Designing a nanobody against a glycosyl transferase

The target is a glycosyl transferase from Pseudomonadota, possibly a single domain of it. The site centres on a hydrophobic stretch of loop and helix bordered by charged residues.

Target sequence: MNAKPINVVCIKWGEKYPAYYVNRLYRGVTRFLDRPFAFHCFTDRGEGIDDGVVLHDLPREDFEADLLAAMQRRGRKGAWRKVSLFRPGLAGMEGQMLGFDLDVVITGDLAPIVDTAPEKVAMRREWRYAWKGQPGGHGSVFVFDPAKHPYLYEDFARDPAGAVAANKGSEQYYTSMSAYRRGELVYLPGDMVSSFKYDAARLFPLNHLLPPRLPGNCRVMCFHGRPKMEEAVEGFRAGPLDSTLAADWLRRYWVEA

Starting nanobody: EVQLVESGGGLVQPGGSLTLSCAASGFTFRILEMAWYRQAPGKKRELVAGIDRDGTAGYMDSVKGRFTISRDNAKNSVYLQMNSLRAEDTAVYYCAAGIIRRGRSLFYWGQGTLVTVSS

This is the structural model for those sequences.
């Protein structure tokens, strides 16, 4: 037991996601990460979160007022609080961090994701950037050691307004491009990290005949945009092109206790 | 641009069989999701059957067990085998194709082929 455990992290604030999102993510990681790990949740409300989760208060930052003002000037709501997780030594954490947004489902063994590039910043290539032939990562899953990439936090903390402005108001663009420009961004295997919207959902008209698929090598399913997991489990209808049948396989992977 | 051309429609007696074909051009066929719709006189166009790019097929309840959709990627074609035909299967049958391009769902229609089931 000489290796440091992997620090699995998530952040939850406000009312958007109930506590069972954290619990179900924690269960998925416990099921599919056969390595020593500690699961950390940074939150303003810990009620209902599983005892196995290490709870922390949301990080407080000297730059919060400046960040809020910069975001208001651009009319953007962002997950920029996520950058606080990149602070080296945050909450006494050392070694590799495996980070998730709350709106993901673990569907397979996470070891290959953790092992992709231990010395680099590993992120899923953002689907839309890829289609445009552009570099950049999606923020739903990231793997790196903050002590080896301190610039992700330190450059942001030095000038949050400048970082927001230079990166089109996008935290994931900031994070991935900061690593990319340093030659330190590596993409996770694309068939292991899937998009529900782009990879699982069926195209019109098959979305009315066939349930969403679970791609065979998927380890993490990302529910960015709509539907979210509750909607996908039940079936989601926003229009003829934006409808899905019930994704019954979610009942096997997105579970509490 | 995608072009879809249906063929194989005609007059057939109840209980008979007919095979519809849809030839696709102007795109890489194996990445298309394909479907058949039909429109009976005075009725709305309705989905009949679909097939994804891996060959997984789905059917509306009204045709399950009687119709089979299939695809041949080498011929850029999708087929609808219709067996045990009934008068209520009389309709113009349309081929449709779907794809995501640059984050948008796009779909295309053929011109239709008439199937008449009559004594």
């Amino acid at each position: 037991m000489n290796a440091k455990p992997i620090n699995v992290v998530c952040i939850k604030w406000g009312e958007k996601y109930p506590a069972y999102y954290v619990n179900r993510l924690y269960r998925g990681v416990t099921r599919f990460l056969d390595r020593p790990f500690a699961f950390h949740c940074f939150t303003d409300r810990g009620e209902g979160i599983d005892d196995g989760v290490v709870l922390h208060d949301l990080p407080r930052e000297d730059f919060e007022a400046d960040l809020l003002a910069a975001m208001q000037r651009r009319g953007r709501k962002g997950a920029w609080r996520k950058v606080s997780l990149f602070r080296p030594g945050l909450a006494g954490m050392e070694g590799q961090m495996l980070g998730f947004d709350l709106d993901v489902v673990i569907t397979g063994d996470l070891a290959p994701i953790v092992d992709t590039a231990p010395e680099k910043v590993a992120m899923r290539r953002e689907w839309r950037y890829a289609w445009k032939g552009q570099p950049g990562g999606h923020g739903s899953v990231f793997v790196f050691d903050p002590a080896k990439h301190p610039y992700l936090y330190e450059d942001f903390a030095r000038d949050p307004a400048g970082a927001v402005a230079a990166n089109k108001g996008s935290e994931q663009y900031y994070t991935s491009m900061s690593a990319y420009r340093r030659g330190e961004l590596v993409y996770l295997p694309g068939d292991m990290v899937s998009s529900f919207k782009y990879d699982a959902a069926r195209l019109f008209p098959l979305n009315h005949l066939l349930p969403p698929r679970l791609p065979g090598n998927c380890r993490v399913m990302c529910f960015h945009g709509r539907p979210k997991m509750e909607e996908a489990v039940e079936g989601f209808r926003a229009g003829p092109l934006d409808s899905t049948l019930a994704a019954d396989w979610l009942r096997r992977y997105w579970v509490e206790a | 641009e995608v072009q879809l051309v249906e063929s194989g429609g005609g007059l057939v007696q109840p209980g008979g069989s007919l095979t519809l074909s849809c030839a696709a051009s102007g795109f890489t066929f194996r990445i298309l999701e394909m479907a058949w719709y039909r429109q009976a006189p005075g009725k709305k166009r309705e989905l009949v059957a679909g097939i994804d790019r891996d060959g997984t097929a789905g059917y509306m309840d009204s045709v399950k067990g009687r119709f089979t959709i299939s695809r041949d990627n080498a011929k850029n074609s999708v087929y609808l085998q219709m067996n045990s035909l009934r008068a209520e299967d009389t309709a113009v049958y349309y081929c449709a194709a779907g794809i995501i391009r640059r984050g948008r769902s796009l779909f295309y229609w053929g011109q239709g082929t008439l199937v008449t089931v009559s004594s």

All structures and binding effects described here are computed predictions, with no laboratory measurement behind them. Numbering is sequential along each chain, without an antibody scheme.

Initially, the binder's Glu33 hydrogen-bonds to the backbone of target Leu203, and its Asp52 forms a salt bridge with target Arg202. Framework residues Tyr37, Leu47 and Met60 together cover target Pro205 and Leu209. Each candidate carries substitutions in the best binder so far, called the baseline.

Q: I need a binder at least as good as the baseline. Does changing arginine 53 to threonine clear that bar?

A: Yes, it is predicted to match it. The substitution removes a CDR2 positive charge near target Arg213, but easing that possible repulsion brings no evident gain. The baseline stays, as it does after any tie.

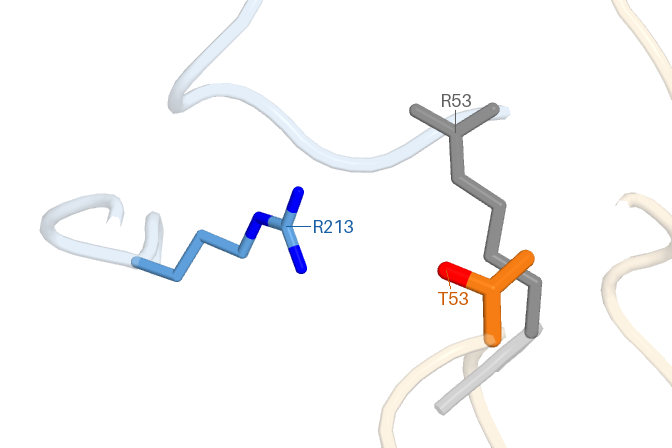
Arginine 53 (gray) to threonine (orange), with target Arg213 (blue). In every panel, a dashed line is a polar contact in that particular model; the text counts only contacts that most of the models share.

Q: Is the aspartate 54 to leucine candidate predicted to be the better binder?

A: No, it is predicted to be comparable. In CDR2, Asp54 only grazes target Arg213, and leucine finds no lasting partner, so little seems to be at stake.

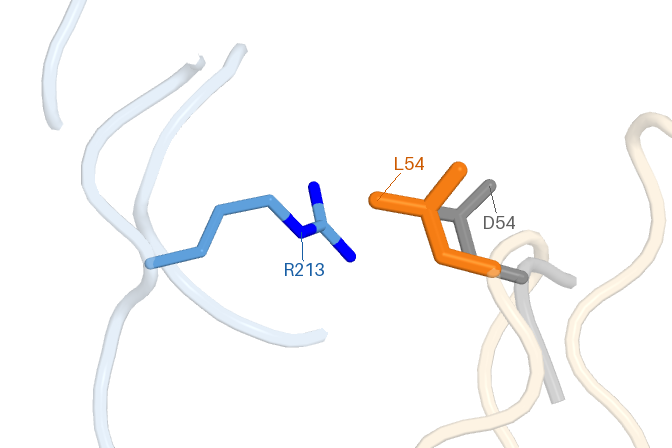
Aspartate 54 to leucine, with target Arg213.

Q: Does changing glycine 50 to arginine and glycine 58 to alanine compromise binding?

A: Yes, predicted binding suffers. These CDR2 glycines lie lightly against the target's Leu206, Leu209 and Leu210 patch, and the candidate cannot be placed reliably. Added side chains may crowd the leucines, though neither substitution is tested alone.

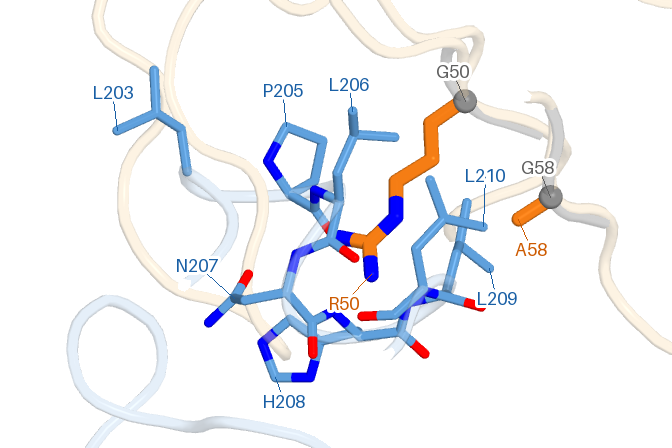
Glycine 50 to arginine and glycine 58 to alanine, overlaid on the earlier pose, with target Leu206, Leu209 and Leu210.

Q: Would you expect glycine 50 to serine with threonine 56 to valine to loosen the binder's hold?

A: Yes, the modelled hold loosens. The binder's Thr56 rests against target Leu210, which valine should suit, so suspicion falls on serine beside target Leu206 and Leu209. Without a dependable pose, that remains a guess.

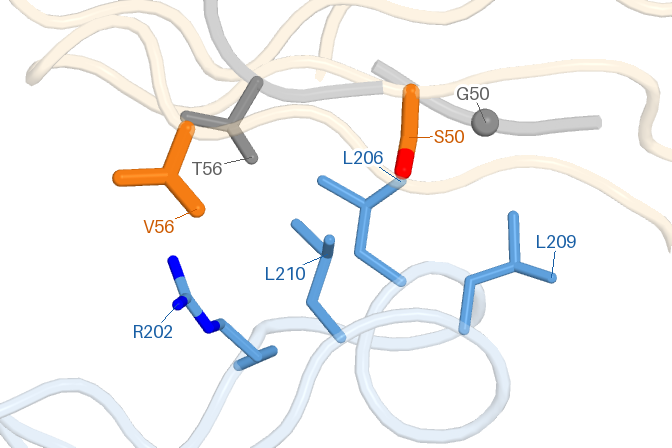
Glycine 50 to serine and threonine 56 to valine, with target Leu206, Leu209 and Leu210.

Q: After changing glycine 98 to serine, how does the binder compare with the baseline?

A: It is predicted to bind better and becomes the baseline. In CDR3, glycine only brushes target Leu203, whereas serine sits against it and hydrogen-bonds to the backbone of target Phe204. A small polar side chain apparently fills a gap while satisfying an exposed backbone group. The binder's Arg53 also loses its close approach to target Arg213.

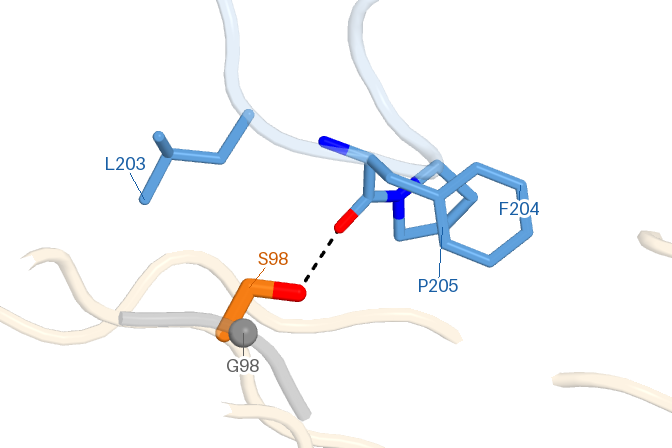
Glycine 98 to serine, with target Leu203, Phe204 and Pro205.

Q: Is the glycine 50 to alanine candidate at least as good as the baseline?

A: No, it is predicted to fall far short. Light contact with target Leu206 and Leu209 gives way to an uncertain pose. Since only a methyl group is added, there is probably no room for a side chain here.

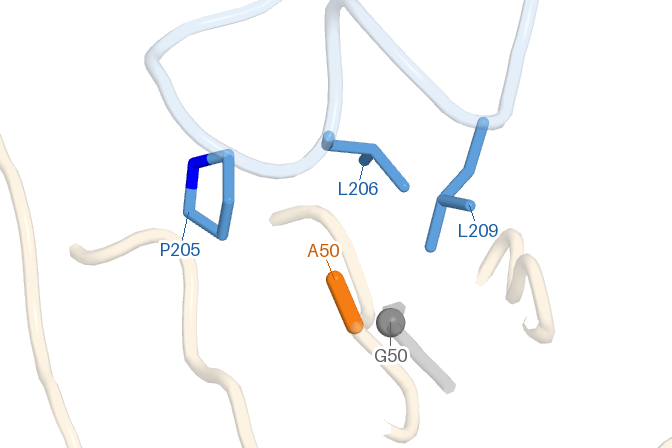
Glycine 50 to alanine, with target Pro205, Leu206 and Leu209.

Q: Does tyrosine 59 to glycine with phenylalanine 107 to tryptophan give the better binder?

A: No, it is predicted to be worse. The binder's Tyr59 skims target Leu209, while its Phe107 lies against target Phe204 and Pro205. The candidate has no reliable placement: tryptophan may be too large, or losing tyrosine may unsettle CDR2.

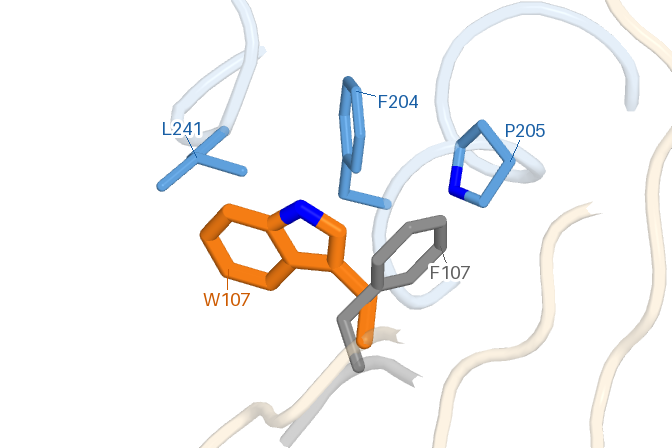
Phenylalanine 107 to tryptophan, with target Phe204, Pro205 and Leu241.

Q: Does changing glycine 103 to tryptophan compromise binding?

A: No, predicted binding matches the baseline. Glycine in CDR3 hardly reaches target Trp131 and Tyr198, while tryptophan presses against both, plus Arg128 and Lys132. The binder's Ile100 also gains contact with Trp131. The contacts do not explain why this extra packing earns nothing.

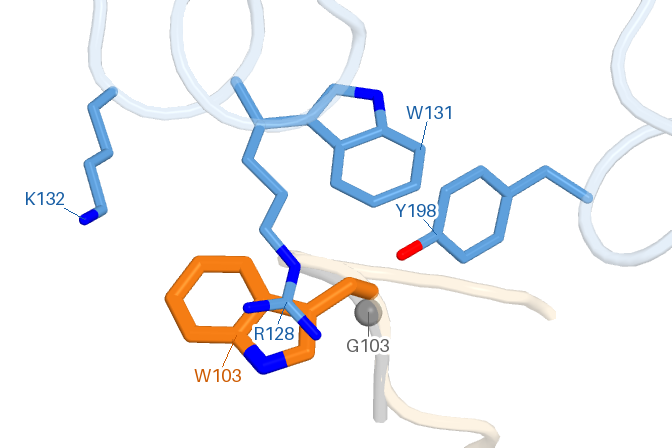
Glycine 103 to tryptophan, with target Arg128, Trp131, Lys132 and Tyr198.

Q: Would you expect isoleucine 51 to tyrosine with arginine 102 to lysine to loosen the hold?

A: Yes, it is predicted to loosen. The two positions keep their faint contacts with target Leu206 and Trp131, respectively. However, the binder's Met60 loses its packing against target Leu209, and its Arg53 again nears target Arg213. Bulky tyrosine may be shifting CDR2.

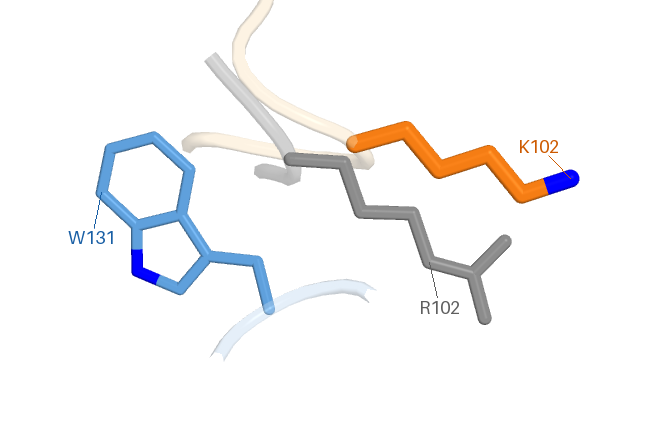
Arginine 102 to lysine, with target Trp131.

Q: Following methionine 34 to valine and isoleucine 99 to lysine, how does binding compare?

A: It is computed to be comparable. Before and after, position 34 in CDR1 just reaches target Leu206 and position 99 in CDR3 just reaches target Leu203, suggesting that neither side chain carries the interface.

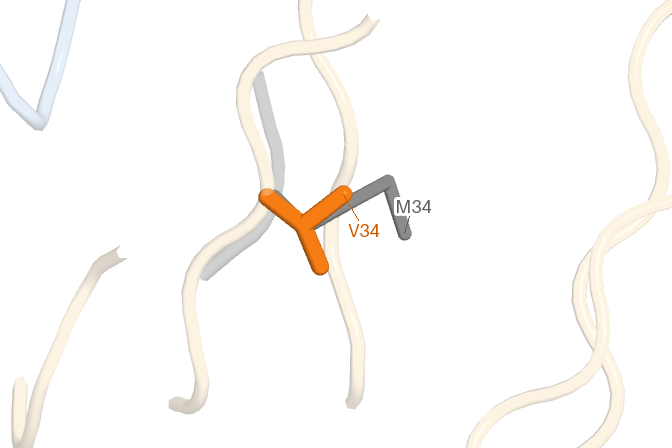
Methionine 34 to valine, with no target residue close enough to draw.

Q: Does serine 98 to aspartate with phenylalanine 107 to leucine at least equal the baseline?

A: No, the prediction falls far below it. In the baseline, these CDR3 residues engage target Leu203 through Pro205, and the candidate finds no convincing pose. Burying a charge at 98, losing the aromatic ring at 107, or both could be responsible.

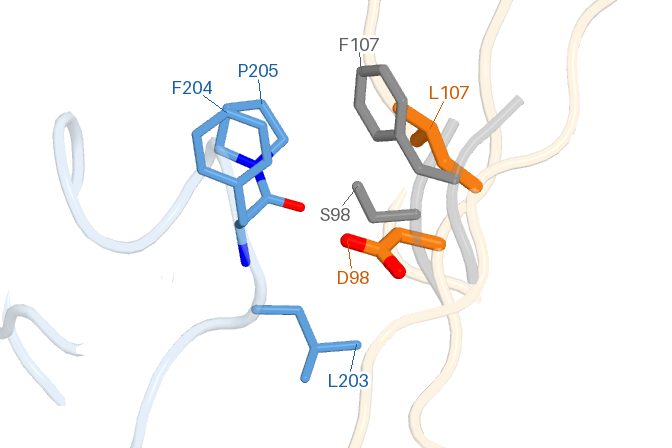
Serine 98 to aspartate and phenylalanine 107 to leucine, with target Leu203, Phe204 and Pro205.

Q: Is alanine 57 to phenylalanine with arginine 102 to tyrosine predicted to bind better?

A: No, it is predicted to bind worse. The new rings, like the residues they replace, merely graze target Leu210 and Trp131, respectively. The contacts leave the decline unexplained.

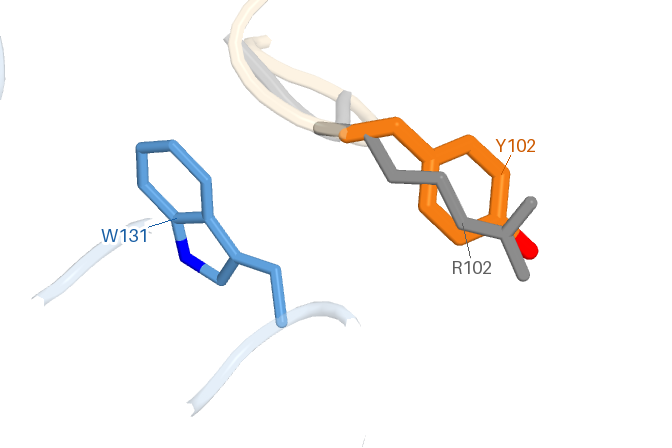
Arginine 102 to tyrosine, with target Trp131.

Q: Does isoleucine 51 to valine with glycine 103 to valine compromise binding?

A: No, modelled binding stays level. The binder's Val51 keeps the light contact with target Leu206, plausibly because it resembles isoleucine. Its Val103 settles against target Arg128 and Tyr198, again without apparent benefit.

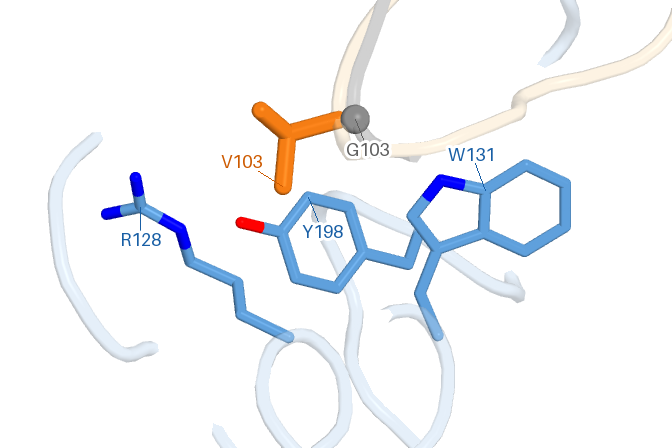
Glycine 103 to valine, with target Arg128, Trp131 and Tyr198.

Q: Would you expect threonine 56 to arginine with serine 105 to lysine to loosen the hold?

A: No, the predicted hold tightens, and both substitutions join the baseline. Where serine in CDR3 only brushes target Leu203, lysine lies along it and forms a salt bridge with target Asp242. That may outweigh two apparent costs: position 56 trades packing against target Leu210 for a positive charge near target Arg202 and Arg213, and the binder's Phe107 eases off target Phe204. Neither substitution can be credited alone.

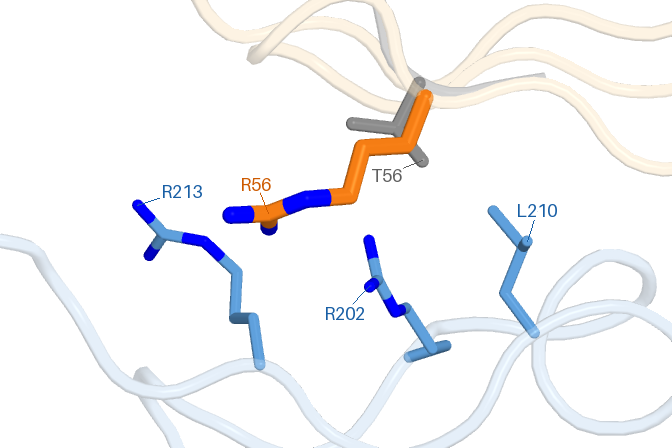
Threonine 56 to arginine, with target Arg202, Leu210 and Arg213.

Q: Following isoleucine 51 to tyrosine on its own, how does binding compare?

A: It is predicted to be far worse. The binder's Ile51 scarcely meets target Leu206, yet tyrosine leaves the pose unresolved. This position usually faces into a nanobody's fold, so a large ring may distort CDR2 where valine fits.

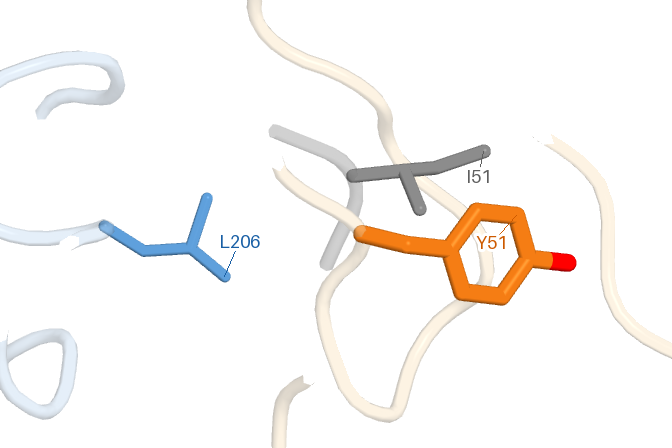
Isoleucine 51 to tyrosine, with target Leu206.

Q: Does glutamate 33 to arginine with isoleucine 99 to valine clear the bar set by the baseline?

A: Yes, it is predicted to surpass it, and both are kept. Arg33 in CDR1 lacks glutamate's backbone hydrogen bond but still lies against target Leu203 and Leu206, while the binder's Val99 stays marginal. The binder's Asp52 shifts its packing from target Arg202 to Leu206, its Asp54 loses a salt bridge with target Arg213, and its Phe107 closes onto target Phe204 and Pro205. The gain may reflect better seating on the hydrophobic stretch, through either substitution or both.

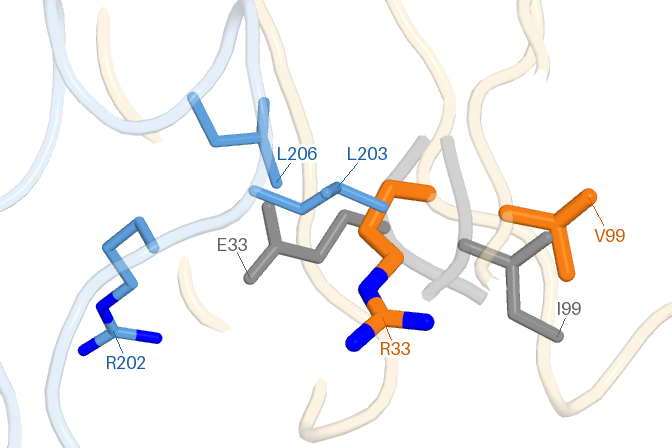
Glutamate 33 to arginine and isoleucine 99 to valine, with target Arg202, Leu203 and Leu206.

The best design overall carries Arg33, Arg56, Ser98, Val99 and Lys105, and is predicted to bind far better than the start, in a confidently modelled pose.

Final sequence: EVQLVESGGGLVQPGGSLTLSCAASGFTFRILRMAWYRQAPGKKRELVAGIDRDGRAGYMDSVKGRFTISRDNAKNSVYLQMNSLRAEDTAVYYCAASVIRRGRKLFYWGQGTLVTVSS

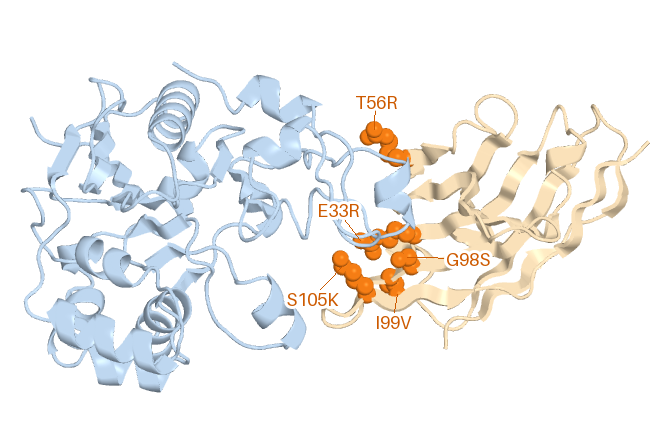
The final complex, with the target pale blue, the binder pale orange and the substituted side chains as orange spheres.

The predictions favor a binder that covers the target's hydrophobic stretch with aromatic Tyr37 and Phe107, nonpolar Leu47, Met60 and Ile100, and the long side chains of Arg33 and Arg56. They favor small, polar Ser98 at the backbone of target Phe204, acidic Asp52 and Asp54 opposite target Arg202, and basic Lys105 opposite target Asp242.

They argue against any side chain at binder position 50 and a bulky ring at 51. Less certainly, because the substitutions come in pairs, they discourage a charge at 98 or replacing Phe107. Extra packing from position 103 offers no predicted advantage.